# Shaping a minibinder against a bacterial sulfur carrier

A lone tyrosine stood out at this site, on a strand of the sulfur carrier subunit of bacterial molybdopterin synthase. Around it lay prolines, arginines and acidic loops, faced by a two-helix, 65-residue binder.

Target sequence: MISESPVVTVHIPPPLRPYVDGHEEVTASGDTVGEVLVAVGHEYPAFCRKVLQADGSLLAGFAIYLGPTSVRRLEGLATPVEMEELVSIVPTGEAD

Starting binder: SRRERRRLLKPLIREIEREVEAMFEEERRAGLPRSEDPAFERKIERVVDEELDAFAERMARRERQ

The two are predicted to dock like this:
């Protein structure tokens, strides 16, 4: 029973869209930013490999924003999320 | 509200993506190292942070009227 985790919108930048069937955004649930990203990867395994390392940390070349705030100014991937927030992935380096 | 903030934030994120892509393209056209340079990565982050900080301030002003 996991209906109590927040459901958020994840904005997918153009370089990652091929790995999520071309969607500009997807929805996912989780209690933290990292859990939300993992949840996207359950539906789209290739996405997970492009964004997260095996140890769960973020691959280089991406910045993550919760609403208008970079998670690097918060608690990183452990940052709590709330219902109806927007998690945005922004490329800051070369994707390949 | 978070719903309204999300609604207004989405088009800004799309605009930011276009700006970031233009920054990558200009870097490539100039023959400089591609986006593996940490200084360039920080420049992108600064641009994105500044635009989103301005958005956050605008939303705070709207709540104060």
């Amino acid at each position: 029973m996991i209906s109590e985790s927040p459901v958020v919108t994840v904005h997918i930048p153009p370089p990652l869209r091929p790995y999520v069937d071309g969607h500009e955004e997807v929805t996912a649930s989780g209690d933290t930013v990292g859990e939300v990203l993992v949840a996207v990867g359950h539906e789209y395994p290739a996405f997970c490999r492009k964004v997260l390392q095996a140890d769960g940390s973020l691959l280089a070349g991406f910045a993550i924003y919760l609403g208008p705030t970079s998670v690097r100014r918060l608690e990183g991937l452990a940052t709590p999320v709330e219902m109806e927030e927007l998690v945005s992935i922004v490329p800051t380096g070369e994707a390949d | 509200s978070r719903r309204e903030r999300r609604r207004l934030l989405k088009p800004l994120i799309r605009e930011i993506e276009r700006e970031v892509e233009a920054m990558f393209e200009e870097e490539r056209r100039a023959g400089l190292p591609r986006s593996e340079d940490p200084a360039f990565e920080r420049k992108i982050e600064r641009v994105v942070d500044e635009e989103l900080d301005a958005f956050a301030e605008r939303m705070a002003r709207r709540e104060r009227q």

Every structure and outcome here was computed, and none was measured at the bench. Each mutant was built on and compared with the reference, the best design up to that point. Substitutions always refer to the binder.

## Mutant 1

Glutamate 41 to tyrosine with phenylalanine 55 to histidine was predicted to bind far worse than the starting design. Binder Glu41 had hydrogen-bonded to target Thr92, while binder Phe55 only grazed target Pro68. No reliable complex emerged, leaving the cause unclear.

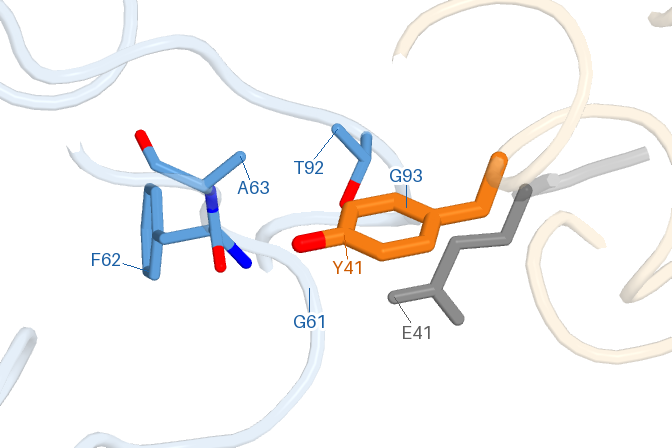
Glutamate 41 to tyrosine, overlaid on the reference pose near target Thr92, with old side chains gray, new ones orange and target residues blue. The close-ups each come from a single predicted structure, whose polar contacts are dashed; some don't hold up in repeat predictions, and the text doesn't count them.

## Mutant 2

Glutamate 17 to aspartate with phenylalanine 24 to arginine was likely an improvement, and became the reference. The shorter acid kept its hydrogen bond to target His11 and salt bridge to target Arg17. Binder Arg24 traded the ring's packing on target Thr92 and Gly93 for contact with Pro91 and a hydrogen bond to the Gly93 backbone. Binder Val20 and Glu21 also gained packing on target prolines.

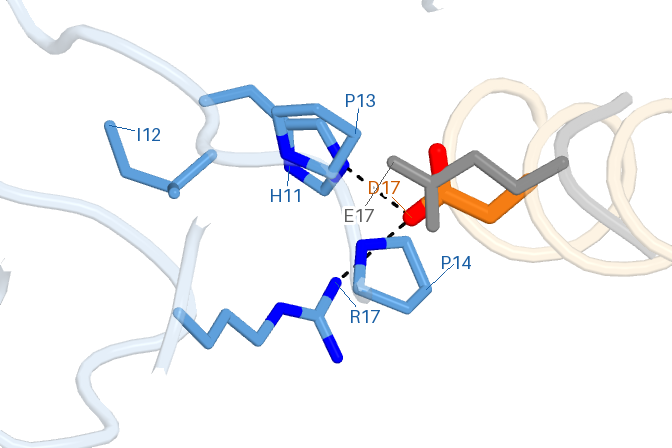
Glutamate 17 to aspartate, beside target His11, Pro14 and Arg17.

## Mutant 3

The serine 35 to glycine form was expected to grip just as tightly, and was not kept. This binder loop serine had no stable contact to lose, and glycine merely brushed target Gly93 and Glu94.

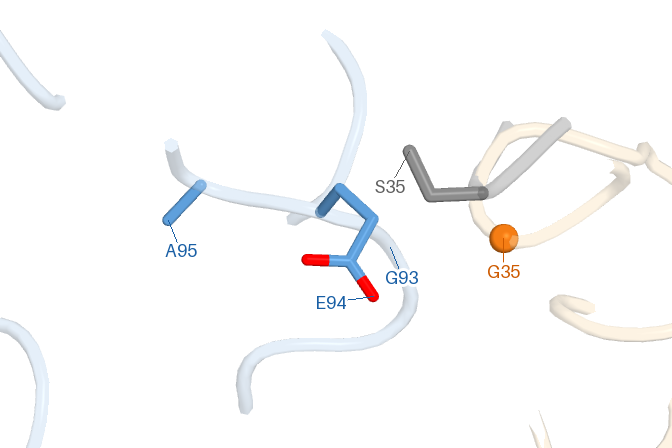
Serine 35 to glycine, near target Gly93 and Glu94.

## Mutant 4

Together, arginine 2 to lysine, arginine 6 to alanine and aspartate 53 to methionine were predicted to weaken binding. Binder Lys2 still paired with target Glu82 but lost the hydrogen bond to the Met83 backbone. Binder Ala6 gave up a hydrogen bond to target Thr9 and most packing on Glu84 and Leu86. Methionine could not replace the salt bridge to target Arg73. Any of these losses may have mattered.

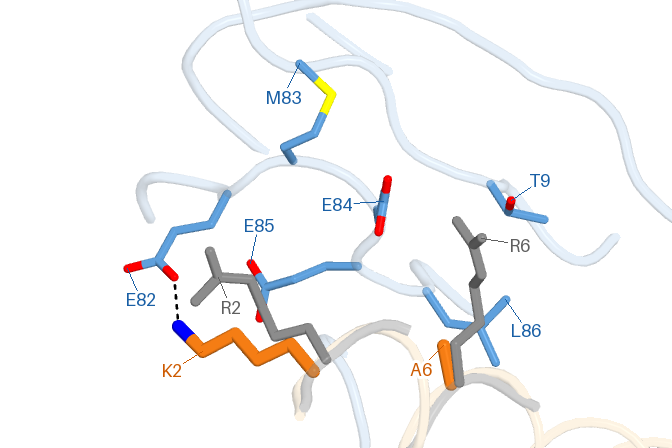
Arginine 2 to lysine and arginine 6 to alanine, near target Glu82, Glu84 and Leu86.

## Mutant 5

With isoleucine 13 to leucine, aspartate 17 to methionine and phenylalanine 55 to tyrosine, predicted binding deteriorated sharply. No dependable pose remained. Methionine could not reproduce the acid's polar bonds to target His11 and Arg17, a plausible but unisolated cause.

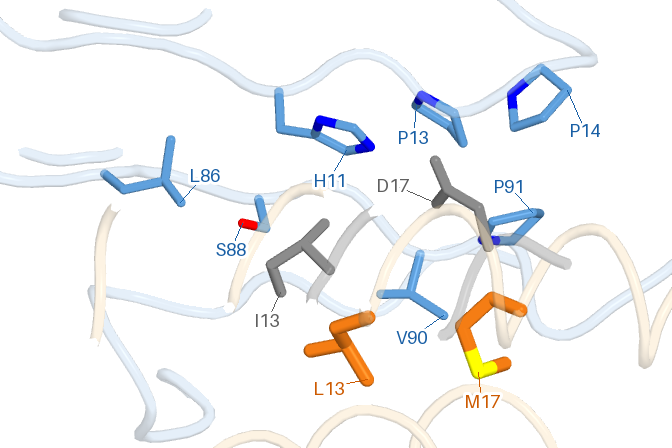
Aspartate 17 to methionine and isoleucine 13 to leucine, overlaid on the reference pose near target His11 and Pro14.

## Mutant 6

The computation placed arginine 24 to valine level with the reference, which stayed. Valine rested on target Glu94 instead of Pro91 and gave up the hydrogen bond to Gly93, suggesting that this bond was dispensable.

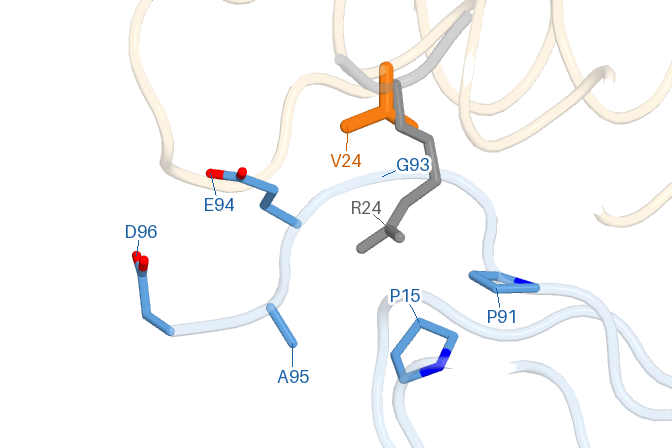
Arginine 24 to valine, beside target Pro91, Gly93 and Glu94.

## Mutant 7

Arginine 6 to glutamate with aspartate 53 to tryptophan was likely a major setback, and gave no credible complex. The first put negative charge beside target Glu84, inviting repulsion, and the second removed the acid paired with target Arg73.

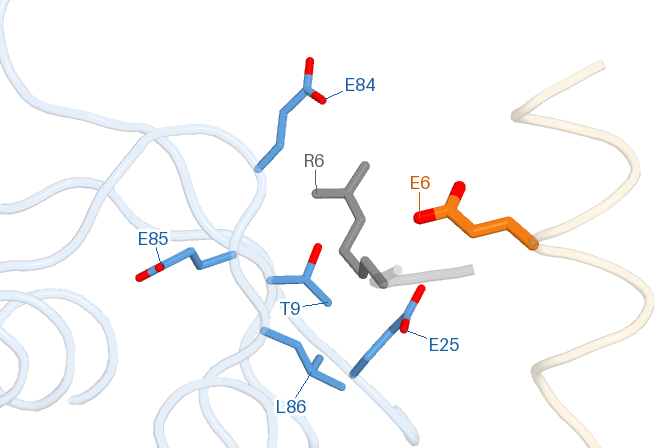
Arginine 6 to glutamate, overlaid on the reference pose near target Glu84 and Leu86.

## Mutant 8

The form carrying arginine 14 to phenylalanine and isoleucine 44 to leucine was expected to grip far less tightly. Binder Arg14 had formed a salt bridge with target Glu24, and binder Ile44 had rested on target Thr92. Without a trustworthy pose, lost charge and altered shape both remained suspects.

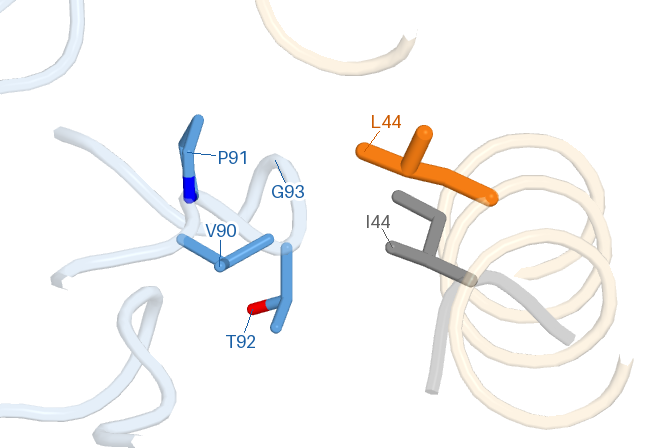
Isoleucine 44 to leucine, near target Val90, Pro91 and Thr92.

## Mutant 9

Glutamate 45 to lysine was predicted to weaken binding severely, leaving no convincing pose. This lone substitution replaced a salt bridge to target Arg72 with like charges, so repulsion was the natural inference.

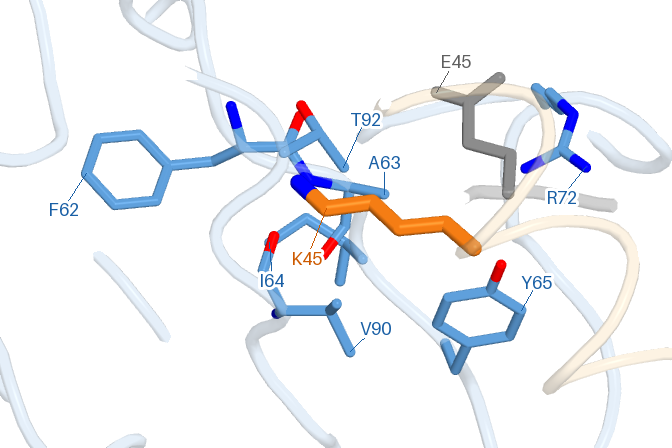
Glutamate 45 to lysine, overlaid on the reference pose near target Tyr65 and Arg72.

## Mutant 10

For arginine 2 to histidine with serine 35 to tryptophan, modelled binding fell steeply, and no placement was reliable. Histidine, shorter and mostly neutral, was probably a poor partner for target Glu82, though the bulky tryptophan in the binder's loop may also have interfered.

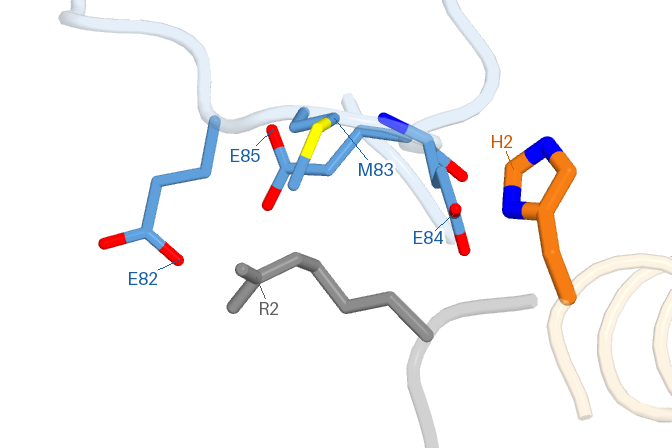
Arginine 2 to histidine, overlaid on the reference pose near target Glu82 and Glu85.

## Mutant 11

Arginine 24 to phenylalanine with isoleucine 44 to valine came out level with the reference in the prediction, and was not kept. The ring lay along target Pro91, Thr92 and Gly93, and the smaller valine still reached Thr92. Binder position 24 again seemed tolerant.

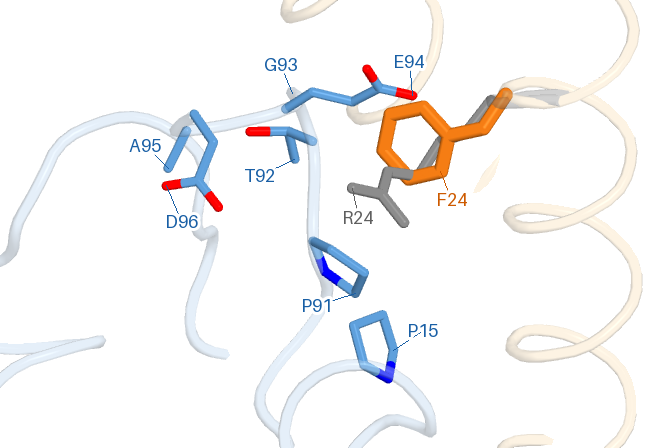
Arginine 24 to phenylalanine, beside target Pro91, Thr92 and Gly93.

## Mutant 12

Arginine 24 to tyrosine, serine 35 to histidine and aspartate 53 to asparagine were likely a setback together. Tyrosine hydrogen-bonded to the backbone of target Thr92 and Gly93, while histidine hardly reached the target. Neutral asparagine lost the salt bridge to target Arg73, perhaps the costliest change.

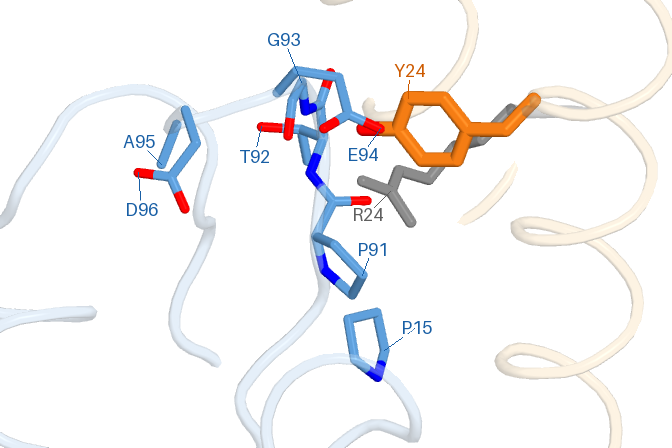
Arginine 24 to tyrosine, beside target Thr92 and Gly93.

## Mutant 13

The form with arginine 2 to glutamine, leucine 9 to isoleucine and glutamate 36 to isoleucine was expected to grip far more weakly. It had no dependable pose. Glutamine removed the charge facing target Glu82, and binder position 9 changed shape against target Gly67 and Leu86. Binder Glu36 had scarcely made contact.

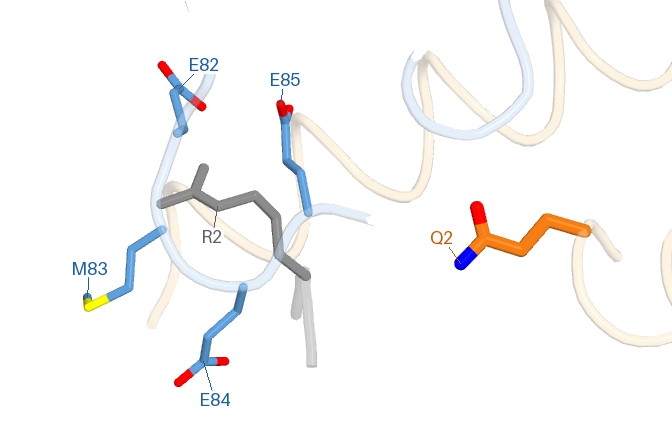
Arginine 2 to glutamine, overlaid on the reference pose near target Glu82 and Met83.

## Mutant 14

Isoleucine 13 to methionine, glutamate 36 to asparagine and glutamate 41 to alanine were jointly predicted to strengthen binding, and entered the reference. The longer, flexible methionine reached target Ser88 as well as His11. Asparagine settled against target Ala60, while alanine largely withdrew from Thr92. Removing two acids near the target's acidic tail may also have helped, but no substitution was tested alone.

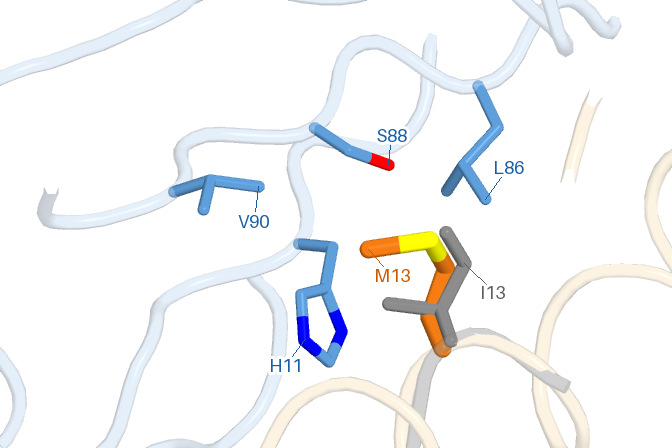
Isoleucine 13 to methionine, beside target His11 and Ser88.

## Mutant 15

With leucine 9 to phenylalanine and arginine 28 to proline, predicted binding deteriorated greatly. The ring still met target Gly67 and Leu86, but binder Arg2 and Arg3 lost contacts with target Glu85 and Glu84, respectively. Extra bulk may have displaced the binder's first helix, or proline may have distorted its far end.

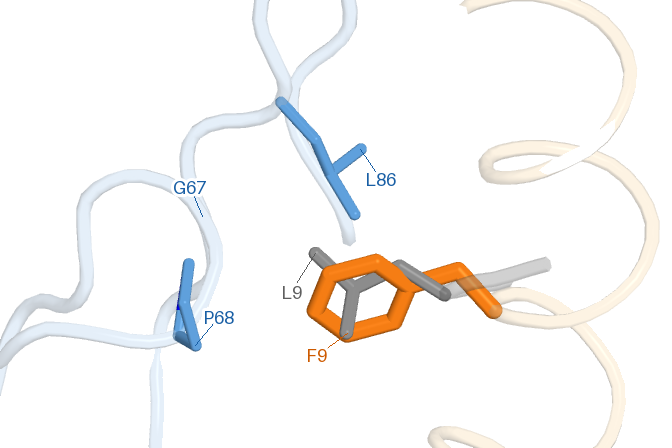
Leucine 9 to phenylalanine, beside target Gly67 and Leu86.

## Mutant 16

The computation put arginine 2 to methionine, glutamate 45 to lysine and alanine 56 to arginine far below the reference, with no credible pose. The partners of target Glu82 and Arg72 were gone, and a long side chain replaced the small one against target Pro68. The lysine alone had been similarly damaging in mutant 9.

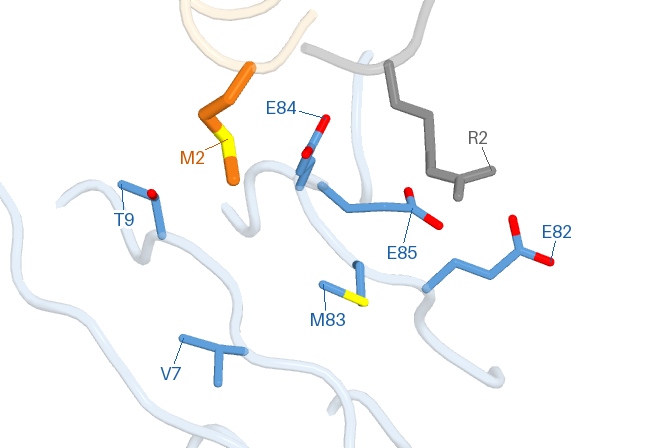
Arginine 2 to methionine, overlaid on the reference pose near target Glu82 and Glu84.

## Mutant 17

Arginine 6 to leucine was likely an improvement, and became the reference. Leucine lost the hydrogen bond to target Thr9 but kept the packing on Glu84 and Leu86. Nonpolar bulk probably suited this patch, consistent with the poorer mutants that carried alanine or glutamate here. Farther away, binder Arg24 gained a hydrogen bond to the backbone of target Ala95.

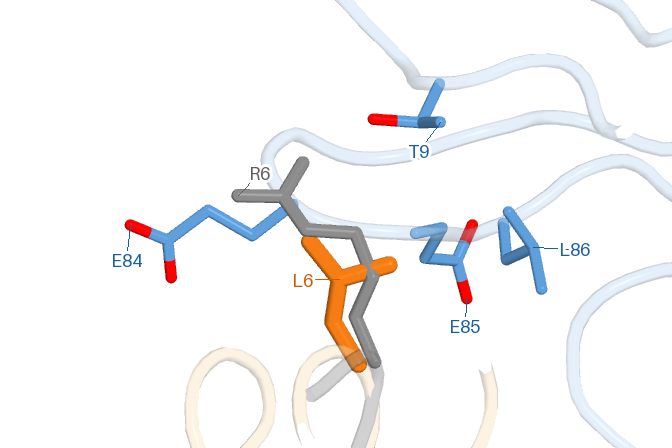
Arginine 6 to leucine, beside target Thr9, Glu84 and Leu86.

## Mutant 18

The form with phenylalanine 40 to asparagine and aspartate 53 to glutamate was expected to grip less tightly. Glutamate preserved the salt bridge to target Arg73. Asparagine lost the ring's packing on target Thr92, Gly93 and Glu94, and binder Arg24, Glu27 and Arg28 also lost contacts with that tail. The missing ring was therefore the likelier cause.

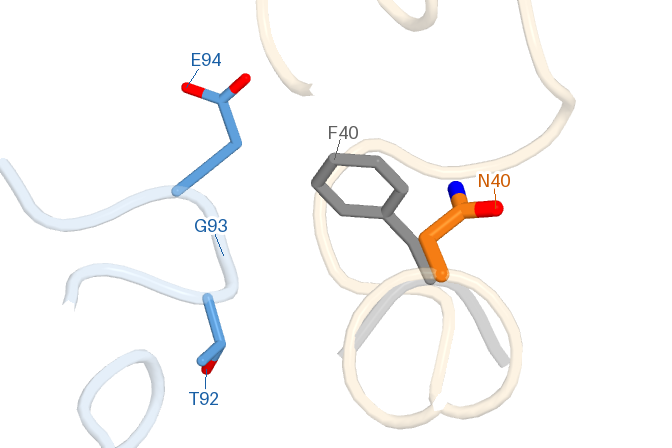
Phenylalanine 40 to asparagine, near target Thr92, Gly93 and Glu94.

## What the target wanted

Mutant 17 was the best design overall, with a confidently modelled interface and far better predicted binding than the start. It carried the new binder residues Leu6, Met13, Asp17, Arg24, Asn36 and Ala41.

Final binder: SRRERLRLLKPLMREIDREVEAMREEERRAGLPRSNDPAFARKIERVVDEELDAFAERMARRERQ

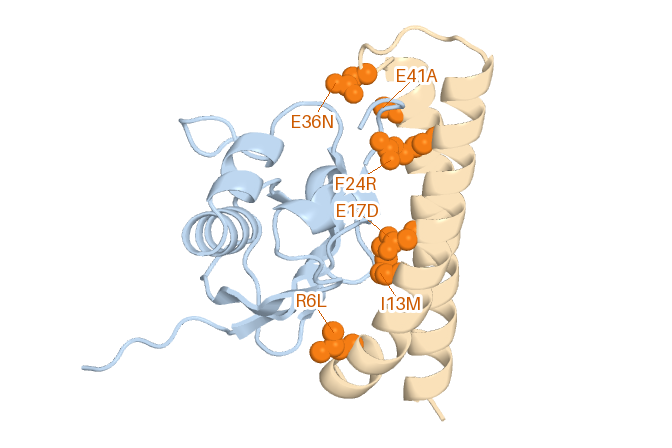
The final complex, with the target pale blue, the binder pale orange and side chains that differ from the start as orange spheres.

The predictions favored matched charges: binder Arg2 against target Glu82, and acids at binder positions 17, 45 and 53 against target Arg17, Arg72 and Arg73. Only position 45 was tested alone.

They also favored well-fitted nonpolar side chains: binder Leu6 and Leu9 on target Leu86, binder Met13 by target His11, and binder Phe40 and Ile44 on target Thr92. The target's Tyr65 was held by binder Val48, Asp49 and Leu52, which were never varied.

Binder positions 24 and 35 tolerated some change. The predictions argued most clearly against positive charge at binder position 45 and, less directly, against breaking the other salt bridges, placing an acid at 6, crowding 9, removing the ring at 40 or putting proline in the first helix.